Substitutions in an antibody Fv against a glycosyltransferase

The target is a glycosyltransferase family A protein from Enterobacteriaceae: MISVIMCINKYDSYVMPAINSILNQTYKKYELIIVANGNEASDIARVLKNNIKQTENVNIIETNIGQLAFSLNLAISKAKYDIIARMDSDDIALPNRLQKQIKYLIDNELG

The starting Fv, with each chain numbered sequentially: VH: QVQLQQSGTELVMPGASVKMSCKASGYTFTRPIMHWVKQRPGQGLEWIGSIFPLNGYISHNEKFKGKATLTVDESSSTAYMQLSSLTSEDSAVYFCSRNDKRQPVMAYWGQGTSVTVSS VL: DIVLTQSPAILSVSPGERVSFSCRASQNVHKFLHWYQQRTNESPRLIIKYAKDLVSGIPSRFSGSGSGTDFTLSINSVESEDIADYYCQQSFNQSYTFGGGTKLELK

Folding the sequences together gives this model.
């Protein structure tokens, strides 16, 4: 089980491709926590809620605080799983990325 | 200077396929999203879909899934659209257009490719 | 899909007059509404982004206003080069849509 966290301070044309690359992962035992932060947080959250169809394992959090470190800590504080994977808003994940990440952690005895 | 040079006019038979090109220059081809837009004679603009050249990620208007296939060739900085199973409804001008950098707005446009499906 | 309704279909004005173009969205698109100009036998040209942000190189006689569901494009003193079709387009939904267009003519 993996908590994927993504922080977004500006909505742009890469954001939805990045999110969809996570939603289409072959490894299905995950949650996605998205923190929209800063002056545009409300606009970002509105666009995401309109365009993300899959809602059961996706959580969208808004904050007016624009600092990346704060947003990352906020996302981690809401994570329900011990394994945290960070995804940047312009990063396009390969279909098996999460499956490879969990296998790496198991093989290296992280506990 | 950004330029989008589209391929020439196509006259085609019903039931055939056509593949048109949009050659990009004056920018780094892989980052801005490329769009395709349809305009039938005397009608407005209709968004077909887009492709992210960096990884080939495609968004389609549902109406055009199965009709339009979007691809890119990074080495030649060229985007392609293939239309299949052509009918008279497919007779139109087809534009390629590029985002304004990362903004989801169609800021740069090719000159259009006219497709006529013979009746 | 989000339907954009443009009215009127045709605007006929004299040079120097002020003109306004209406675009109504079937649902709230917030600021994610953009305007394009298309002259006869030309490609569309982006003129306004995010409802009211004038694109670099577009004459200042053009302006945009509105948010949510009701949007207006205005030309404060029409010139002959402004004769074109005008389209609104939303990017709030990933399935982009255009309005049906408004044709601007000179009397």
């Amino acid at each position: 089980m993996i908590s994927v966290i993504m922080c977004i301070n500006k909505y742009d044309s890469y954001v939805m491709p990045a999110i969809n690359s996570i939603l289409n992962q072959t490894y299905k035992k995950y949650e996605l926590i998205i923190v929209a932060n800063g002056n545009e947080a409300s606009d970002i959250a509105r666009v995401l809620k309109n365009n993300i169809k899959q809602t059961e394992n996706v959580n969208i959090i808004e904050t007016n605080i624009g600092q990346l470190a704060f947003s990352l800590n906020l996302a981690i504080s809401k994570a329900k799983y011990d394994i945290i994977a960070r995804m940047d808003s312009d990063d396009i994940a390969l279909p098996n990325r999460l499956q490879k990440q969990i296998k790496y952690l198991i093989d290296n005895e992280l506990g | 200077q950004v330029q989008l040079q589209q391929s020439g006019t196509e006259l085609v038979m019903p039931g055939a396929s056509v593949k048109m090109s949009c050659k990009a220059s004056g920018y780094t081809f892989t980052r801005p999203i490329m769009h395709w837009v349809k305009q039938r004679p005397g009608q407005g603009l209709e968004w077909i879909g887009s492709i992210f050249p960096l990884n080939g990620y495609i968004s389609h208007n549902e109406k055009f899934k199965g009709k339009a296939t979007l691809t890119v060739d990074e080495s030649s900085s060229t985007a392609y659209m293939q239309l299949s199973s052509l009918t008279s409804e497919d007779s139109a001008v087809y534009f390629c257009s590029r985002n304004d950098k990362r903004q989801p707005v169609m800021a740069y446009w090719g000159q259009g490719t006219s497709v006529t499906v013979s009746s | 899909d989000i339907v954009l309704t443009q009215s009127p279909a045709i605007l006929s004005v004299s040079p120097g007059e002020r003109v306004s173009f209406s675009c109504r969205a079937s649902q709230n698109v917030h600021k994610f509404l953009h305007w394009y100009q298309q002259r006869t036998n030309e490609s569309p040209r982006l003129i306004i982004k995010y409802a009211k942000d004038l694109v670099s190189g577009i004459p200042s006689r053009f302006s945009g206003s509105g948010s949510g569901t009701d949007f207006t494009l205005s030309i404060n003193s029409v010139e002959s080069e402004d004769i074109a079709d005008y389209y609104c387009q939303q990017s709030f939904n990933q399935s982009y849509t255009f309005g049906g267009g408004t044709k601007l003519e000179l009397k």

Every structure and binding effect described here is a computational prediction, not a measurement.

The first step changes heavy arginine 31 to lysine, heavy asparagine 55 to aspartate and heavy arginine 102 to threonine. Predicted binding falls sharply from the reference, the best design so far. Originally, heavy Arg31 meets target Tyr14, heavy Asn55 rests on target Ile92, and heavy Arg102 forms salt bridges with target Asp12 and Asp90. The variant cannot be placed reliably, so its contacts offer no explanation, and the starting design stays.

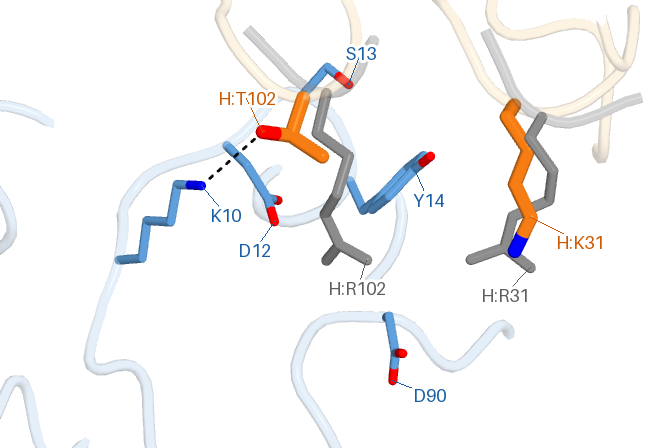
Heavy arginine 102 to threonine and arginine 31 to lysine, old side chains gray and new orange, with target Asp12, Tyr14 and Asp90 in blue. Dashes in these pictures mark polar contacts in a single prediction; a bond that most other predictions lack is treated as absent in the text.

Step two changes heavy arginine 31 to lysine, heavy isoleucine 33 to threonine and heavy proline 104 to isoleucine. Carrying these, the binder is predicted to improve, and it becomes the reference. Heavy Lys31 and Thr33 loosen their hold on target Tyr14 and Ser13, respectively. But where proline made no steady contact, heavy Ile104 in CDR-H3 lies against target Tyr11, Asp12 and Ser13. Its branched hydrocarbon plausibly covers this loop better, though its share is not isolated.

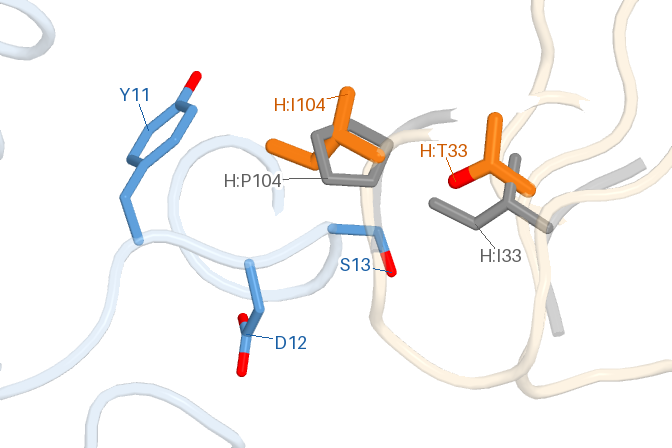
Heavy proline 104 to isoleucine and isoleucine 33 to threonine, beside target Tyr11, Asp12 and Ser13.

Step three, light histidine 30 to glycine in CDR-L1, is modelled as affinity-enhancing and is carried forward. Histidine leaned on target Arg46, which glycine hardly reaches. Instead, nearby light Asn28 now packs against that arginine and hydrogen bonds to it through both backbone and side chain. Removing the ring may give this polar partner room to approach.

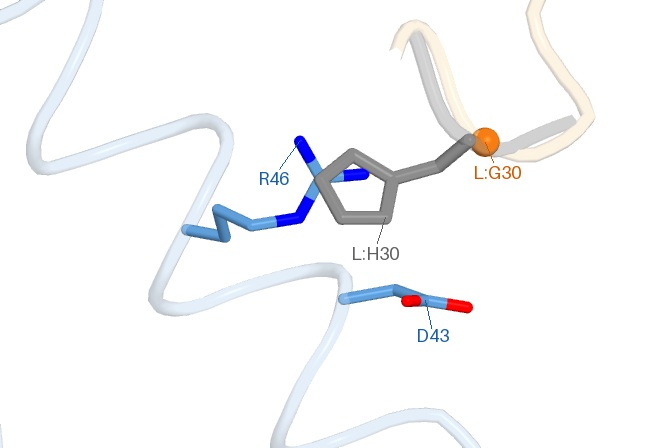
Light histidine 30 to glycine, near target Asp43 and Arg46.

Step four changes heavy tyrosine 57 to asparagine, heavy arginine 102 to tyrosine and light phenylalanine 32 to isoleucine. The target is expected to be bound far worse than by the reference, which stands. Heavy Asn57 gives up the ring's packing on target Pro17 and Asn20, heavy Tyr102 loses both salt bridges, and light Ile32 keeps target Tyr11 but loses Val47. Three patches thin out together, so none takes the blame alone.

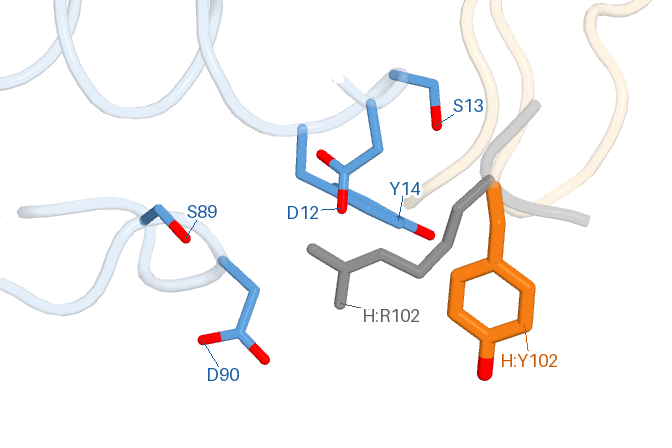
Heavy arginine 102 to tyrosine, among target Asp12, Ser13, Tyr14 and Asp90.

Step five changes heavy arginine 102 to tyrosine, heavy isoleucine 104 to phenylalanine and light glutamine 27 to aspartate. The computed result is a large decrease in binding, and the variant is dropped. Heavy Tyr102 keeps the hydrogen bonds to target Ser13 but not the salt bridges, heavy Phe104 covers the same residues as isoleucine, and light Asp27 loses a faint touch on target Asn50. Two new rings may crowd CDR-H3, but the contacts hardly explain so large a fall.

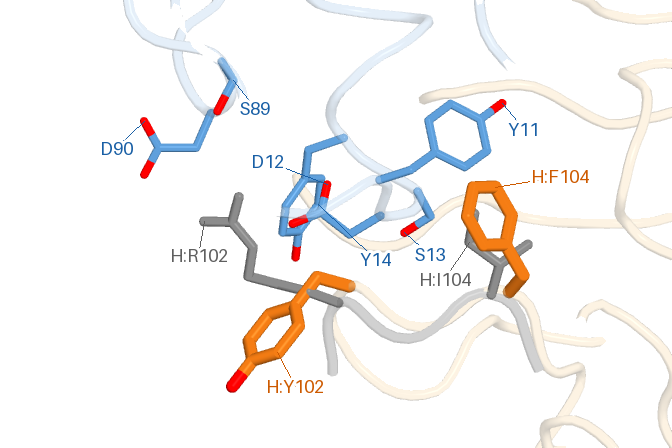
Heavy arginine 102 to tyrosine and isoleucine 104 to phenylalanine, along target Tyr11 to Tyr14.

With step six, heavy glutamine 103 to asparagine, light asparagine 93 to tyrosine and light glutamine 94 to leucine, predicted binding is about unchanged, and the reference holds. Light Tyr93 in CDR-L3 gains a hydrogen bond to target Arg46 and packs along its helix. Meanwhile light Leu94 loses target Met16, heavy Asn103 drifts off target Ser13, and light Phe32 and Phe92 each shed a contact. Gains and losses may cancel.

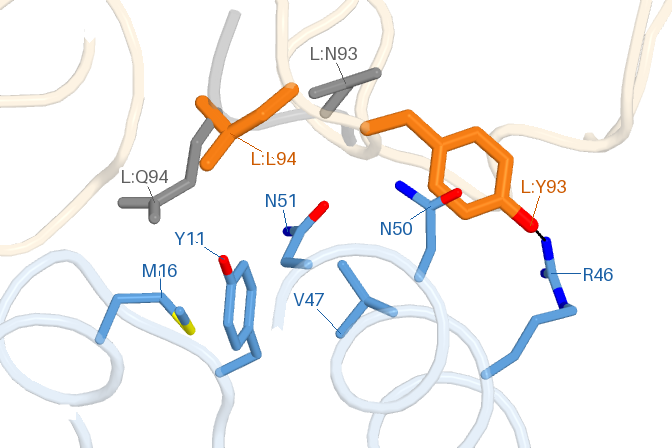
Light glutamine 94 to leucine and asparagine 93 to tyrosine, with target Met16, Arg46, Asn50 and Asn51.

Step seven changes heavy threonine 33 to valine, heavy tyrosine 57 to leucine and light phenylalanine 92 to tyrosine. The combination is predicted to be strongly affinity-reducing and is set aside. Heavy Val33, like threonine, only brushes target Ser13. Light Tyr92 adds a hydrogen bond to the backbone of target Arg46, but light Asn28 stops packing there, and heavy Leu57 no longer reaches target Asn20. An added hydrogen bond does not guarantee a better design.

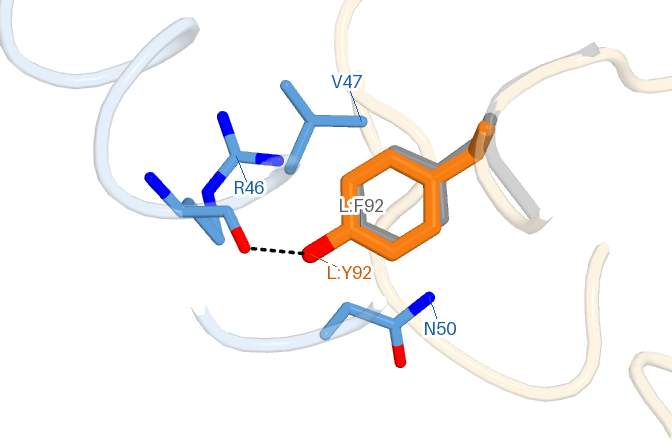
Light phenylalanine 92 to tyrosine, against target Arg46, Val47 and Asn50.

Following step eight, heavy asparagine 55 to valine, heavy isoleucine 104 to tryptophan and light asparagine 28 to arginine, the target is expected to be bound far worse, so the reference remains. The old residues engaged target Ile92, the Tyr11 loop and Arg46, respectively. Tryptophan may be too bulky, and light Arg28 could repel target Arg46, but without a trustworthy pose these are guesses.

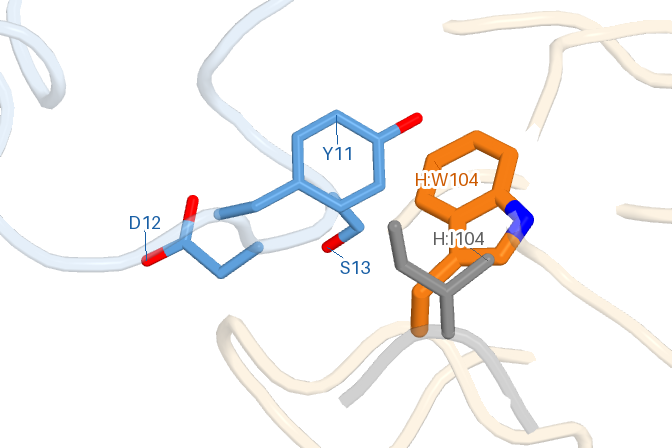
Heavy isoleucine 104 to tryptophan, beside target Tyr11, Asp12 and Ser13.

Step nine changes heavy phenylalanine 52 to isoleucine, heavy arginine 102 to tyrosine and light glycine 30 to tryptophan. Predicted binding decreases, and nothing is kept. Heavy Ile52 retains target Tyr14 but loses Pro17 and Ile92, while heavy Tyr102 only grazes the loop that arginine held. Light Trp30 settles on target Arg46 and light Asn28 loses its hydrogen bonds there, consistent with a ring getting in the way. New contacts elsewhere apparently do not compensate.

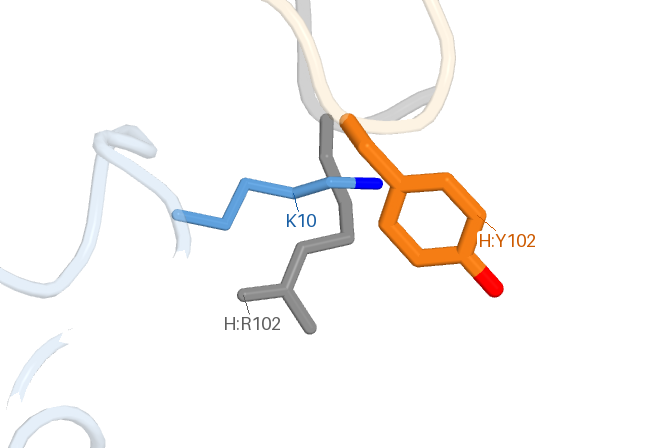
Heavy arginine 102 to tyrosine near target Lys10, with the old binder laid onto the new pose.

Carrying step ten's substitutions, heavy tyrosine 57 to isoleucine, heavy arginine 102 to lysine and light phenylalanine 92 to tyrosine, the binder is predicted to be greatly impaired and is discarded. Heavy Lys102 keeps the salt bridge to target Asp90 but not Asp12, and heavy Ile57 scarcely meets target Pro17 and Asn20. Light Tyr92 hydrogen bonds to target Arg46, yet light Asn28 again loses contact there, so the added hydroxyl may compete with it.

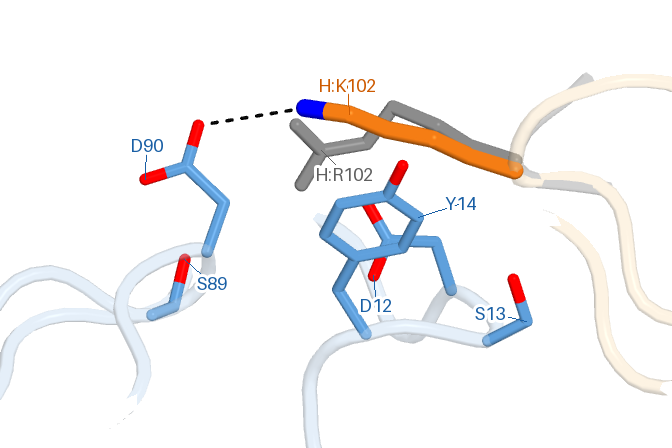
Heavy arginine 102 to lysine, among target Asp12, Ser13, Tyr14 and Asp90.

Step eleven changes heavy lysine 31 to arginine, heavy phenylalanine 52 to valine and heavy asparagine 55 to isoleucine. The set is modelled as affinity-reducing and is not adopted. Heavy Arg31 gains a hydrogen bond to the backbone of target Asp90, and heavy Ile55 stays on target Ile92. Heavy Val52, however, reaches only target Pro17, whereas phenylalanine also spanned Tyr14 and Ile92. This hydrophobic patch seems to suit a broad ring.

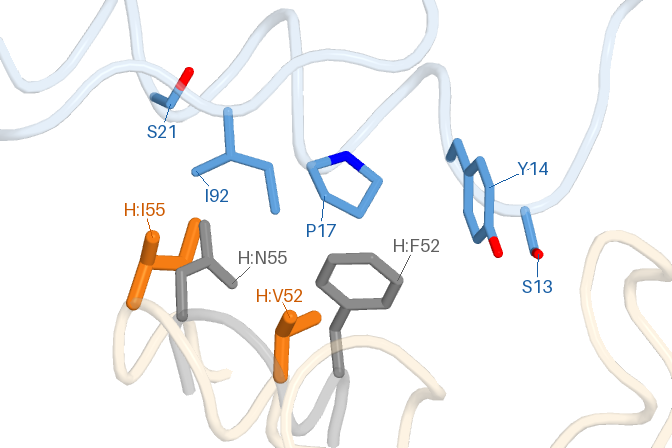
Heavy phenylalanine 52 to valine and asparagine 55 to isoleucine, facing target Tyr14, Pro17 and Ile92.

Following step twelve, heavy asparagine 55 to glutamine in CDR-H2, the target is expected to be bound about as well as by the reference, which stays. Both amides rest on target Ile92, so the extra length appears tolerated but unrewarded.

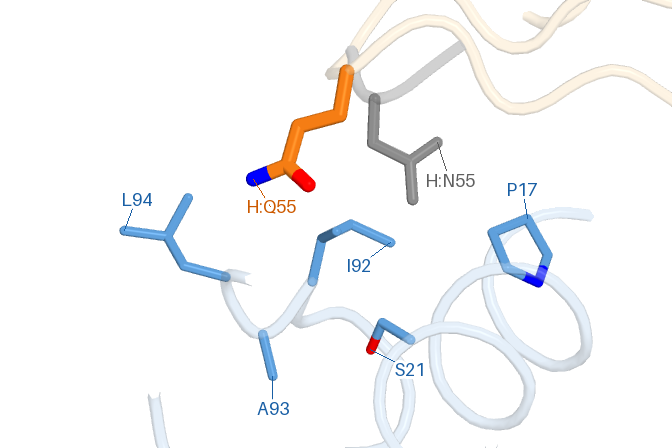
Heavy asparagine 55 to glutamine, near target Pro17 and Ile92.

For step thirteen, heavy arginine 102 to serine, the computed change in binding is essentially none, and arginine is retained. Serine loses both salt bridges but keeps the packing on target Asp12 and Tyr14 and the backbone hydrogen bonds to Ser13. This lone substitution suggests that backbone placement matters more than charge, and that lost salt bridges alone do not explain the earlier declines.

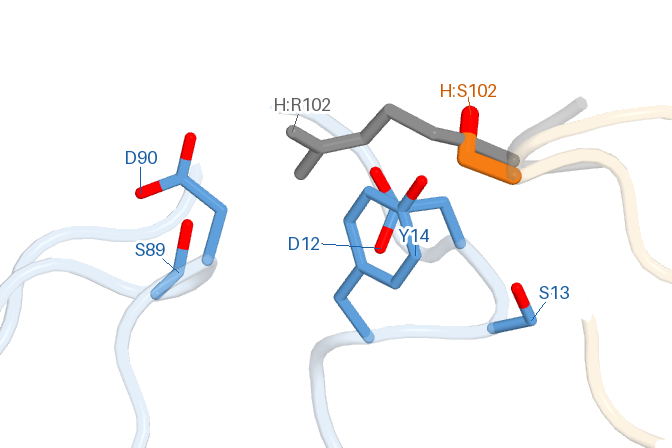
Heavy arginine 102 to serine, among target Asp12, Ser13, Tyr14 and Asp90.

Carrying light asparagine 93 to histidine, the step fourteen binder is about level with the reference in predicted binding and does not replace it. Either residue only skims target Asn50 and Asn51, so little appears to be at stake.

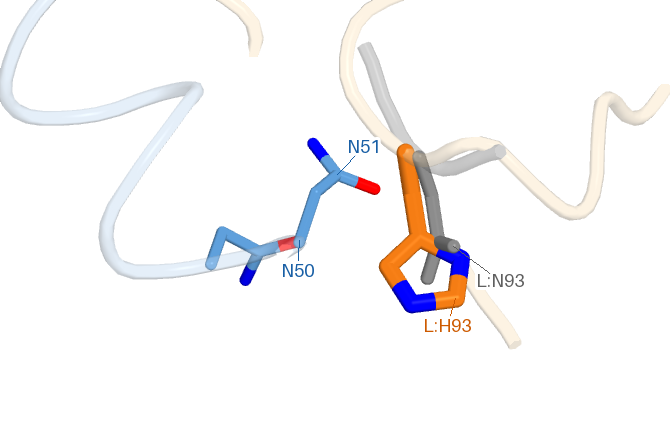
Light asparagine 93 to histidine, beside target Asn50 and Asn51.

Step fifteen changes heavy glutamine 103 to glutamate, light glutamine 94 to glutamate and light serine 95 to alanine. The trio is predicted to be affinity-enhancing and becomes the reference. Light Glu94 preserves the packing on target Met16 and Asn51 and the backbone hydrogen bond to Asn51. Heavy Glu103 still just brushes target Ser13, and light Ala95, like serine, makes no steady contact. These unchanged contacts leave the gain unexplained.

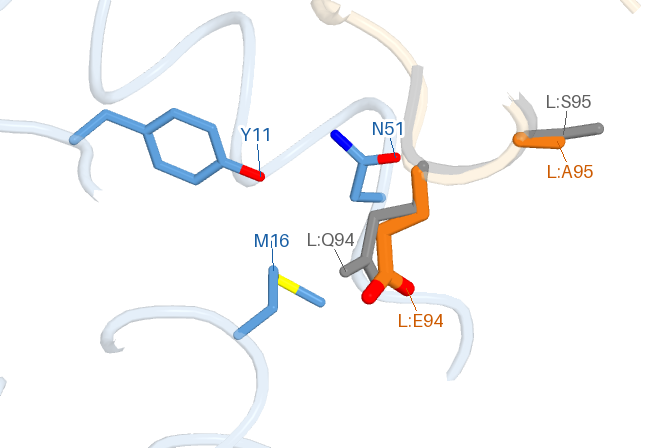
Light glutamine 94 to glutamate and serine 95 to alanine, near target Tyr11, Met16 and Asn51.

Following step sixteen, heavy tyrosine 57 to tryptophan in CDR-H2, the target is expected to be bound worse, so tyrosine stays. Tyrosine lies across target Met16, Pro17 and Asn20 and hydrogen bonds to Asn20. Tryptophan shifts along the helix to Asn20 and Asn24, losing that bond and both nonpolar partners. Given the smaller replacements tried earlier, tyrosine's particular shape and hydroxyl seem to matter more than bulk.

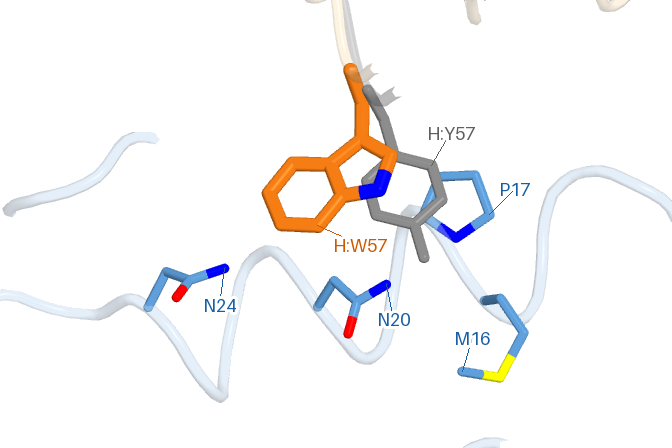
Heavy tyrosine 57 to tryptophan, along target Met16, Pro17, Asn20 and Asn24.

Step seventeen changes heavy arginine 102 to proline, light glycine 30 to lysine and light glutamate 94 to tyrosine. Predicted binding drops steeply, and the reference stands. Proline lacks a backbone NH and could disturb the pairing with target Ser13, lysine brings positive charge near target Arg46, and tyrosine adds bulk by target Met16. No dependable pose emerges to test these ideas.

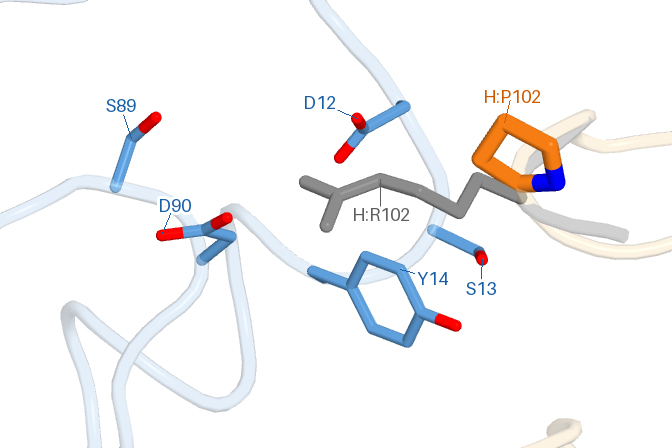
Heavy arginine 102 to proline, among target Asp12, Ser13, Tyr14 and Asp90.

The best design comes from step fifteen and carries heavy Lys31, Thr33, Glu103 and Ile104 with light Gly30, Glu94 and Ala95. It is predicted to bind far better than the start, with a moderately confident interface: VH: QVQLQQSGTELVMPGASVKMSCKASGYTFTKPTMHWVKQRPGQGLEWIGSIFPLNGYISHNEKFKGKATLTVDESSSTAYMQLSSLTSEDSAVYFCSRNDKREIVMAYWGQGTSVTVSS VL: DIVLTQSPAILSVSPGERVSFSCRASQNVGKFLHWYQQRTNESPRLIIKYAKDLVSGIPSRFSGSGSGTDFTLSINSVESEDIADYYCQQSFNEAYTFGGGTKLELK

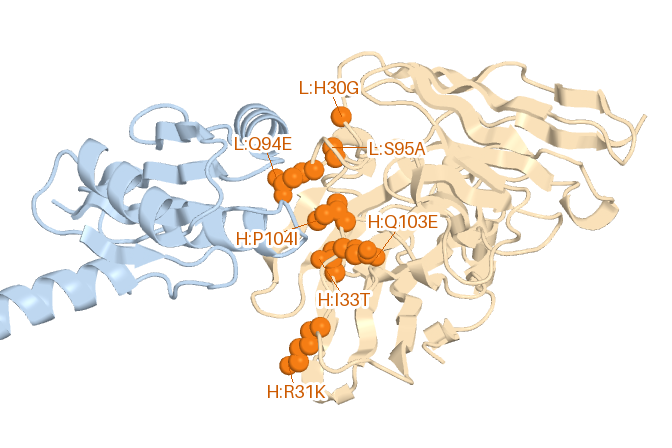
The final complex, target pale blue and binder pale orange, with side chains that differ from the start as orange spheres.

The predictions favor a binder that hugs the target loop from Tyr11 to Ser13, with backbone hydrogen bonds from heavy 102, where arginine or serine serves, and isoleucine packing at heavy 104. They favor phenylalanine at heavy 52 across target Tyr14, Pro17 and Ile92, an amide at heavy 55, and tyrosine at heavy 57 against target Asn20. Along the target helix from Arg46 to Asn51, they favor glycine at light 30 leaving room for light Asn28, phenylalanines at light 32 and 92, and a backbone hydrogen bond from light 94. They count against tryptophan at heavy 57 and, less certainly because the substitutions came in groups, against shrinking the interface aromatics, adding a hydroxyl at light 92, refilling light 30, or putting rings at heavy 102 and aromatics at heavy 104.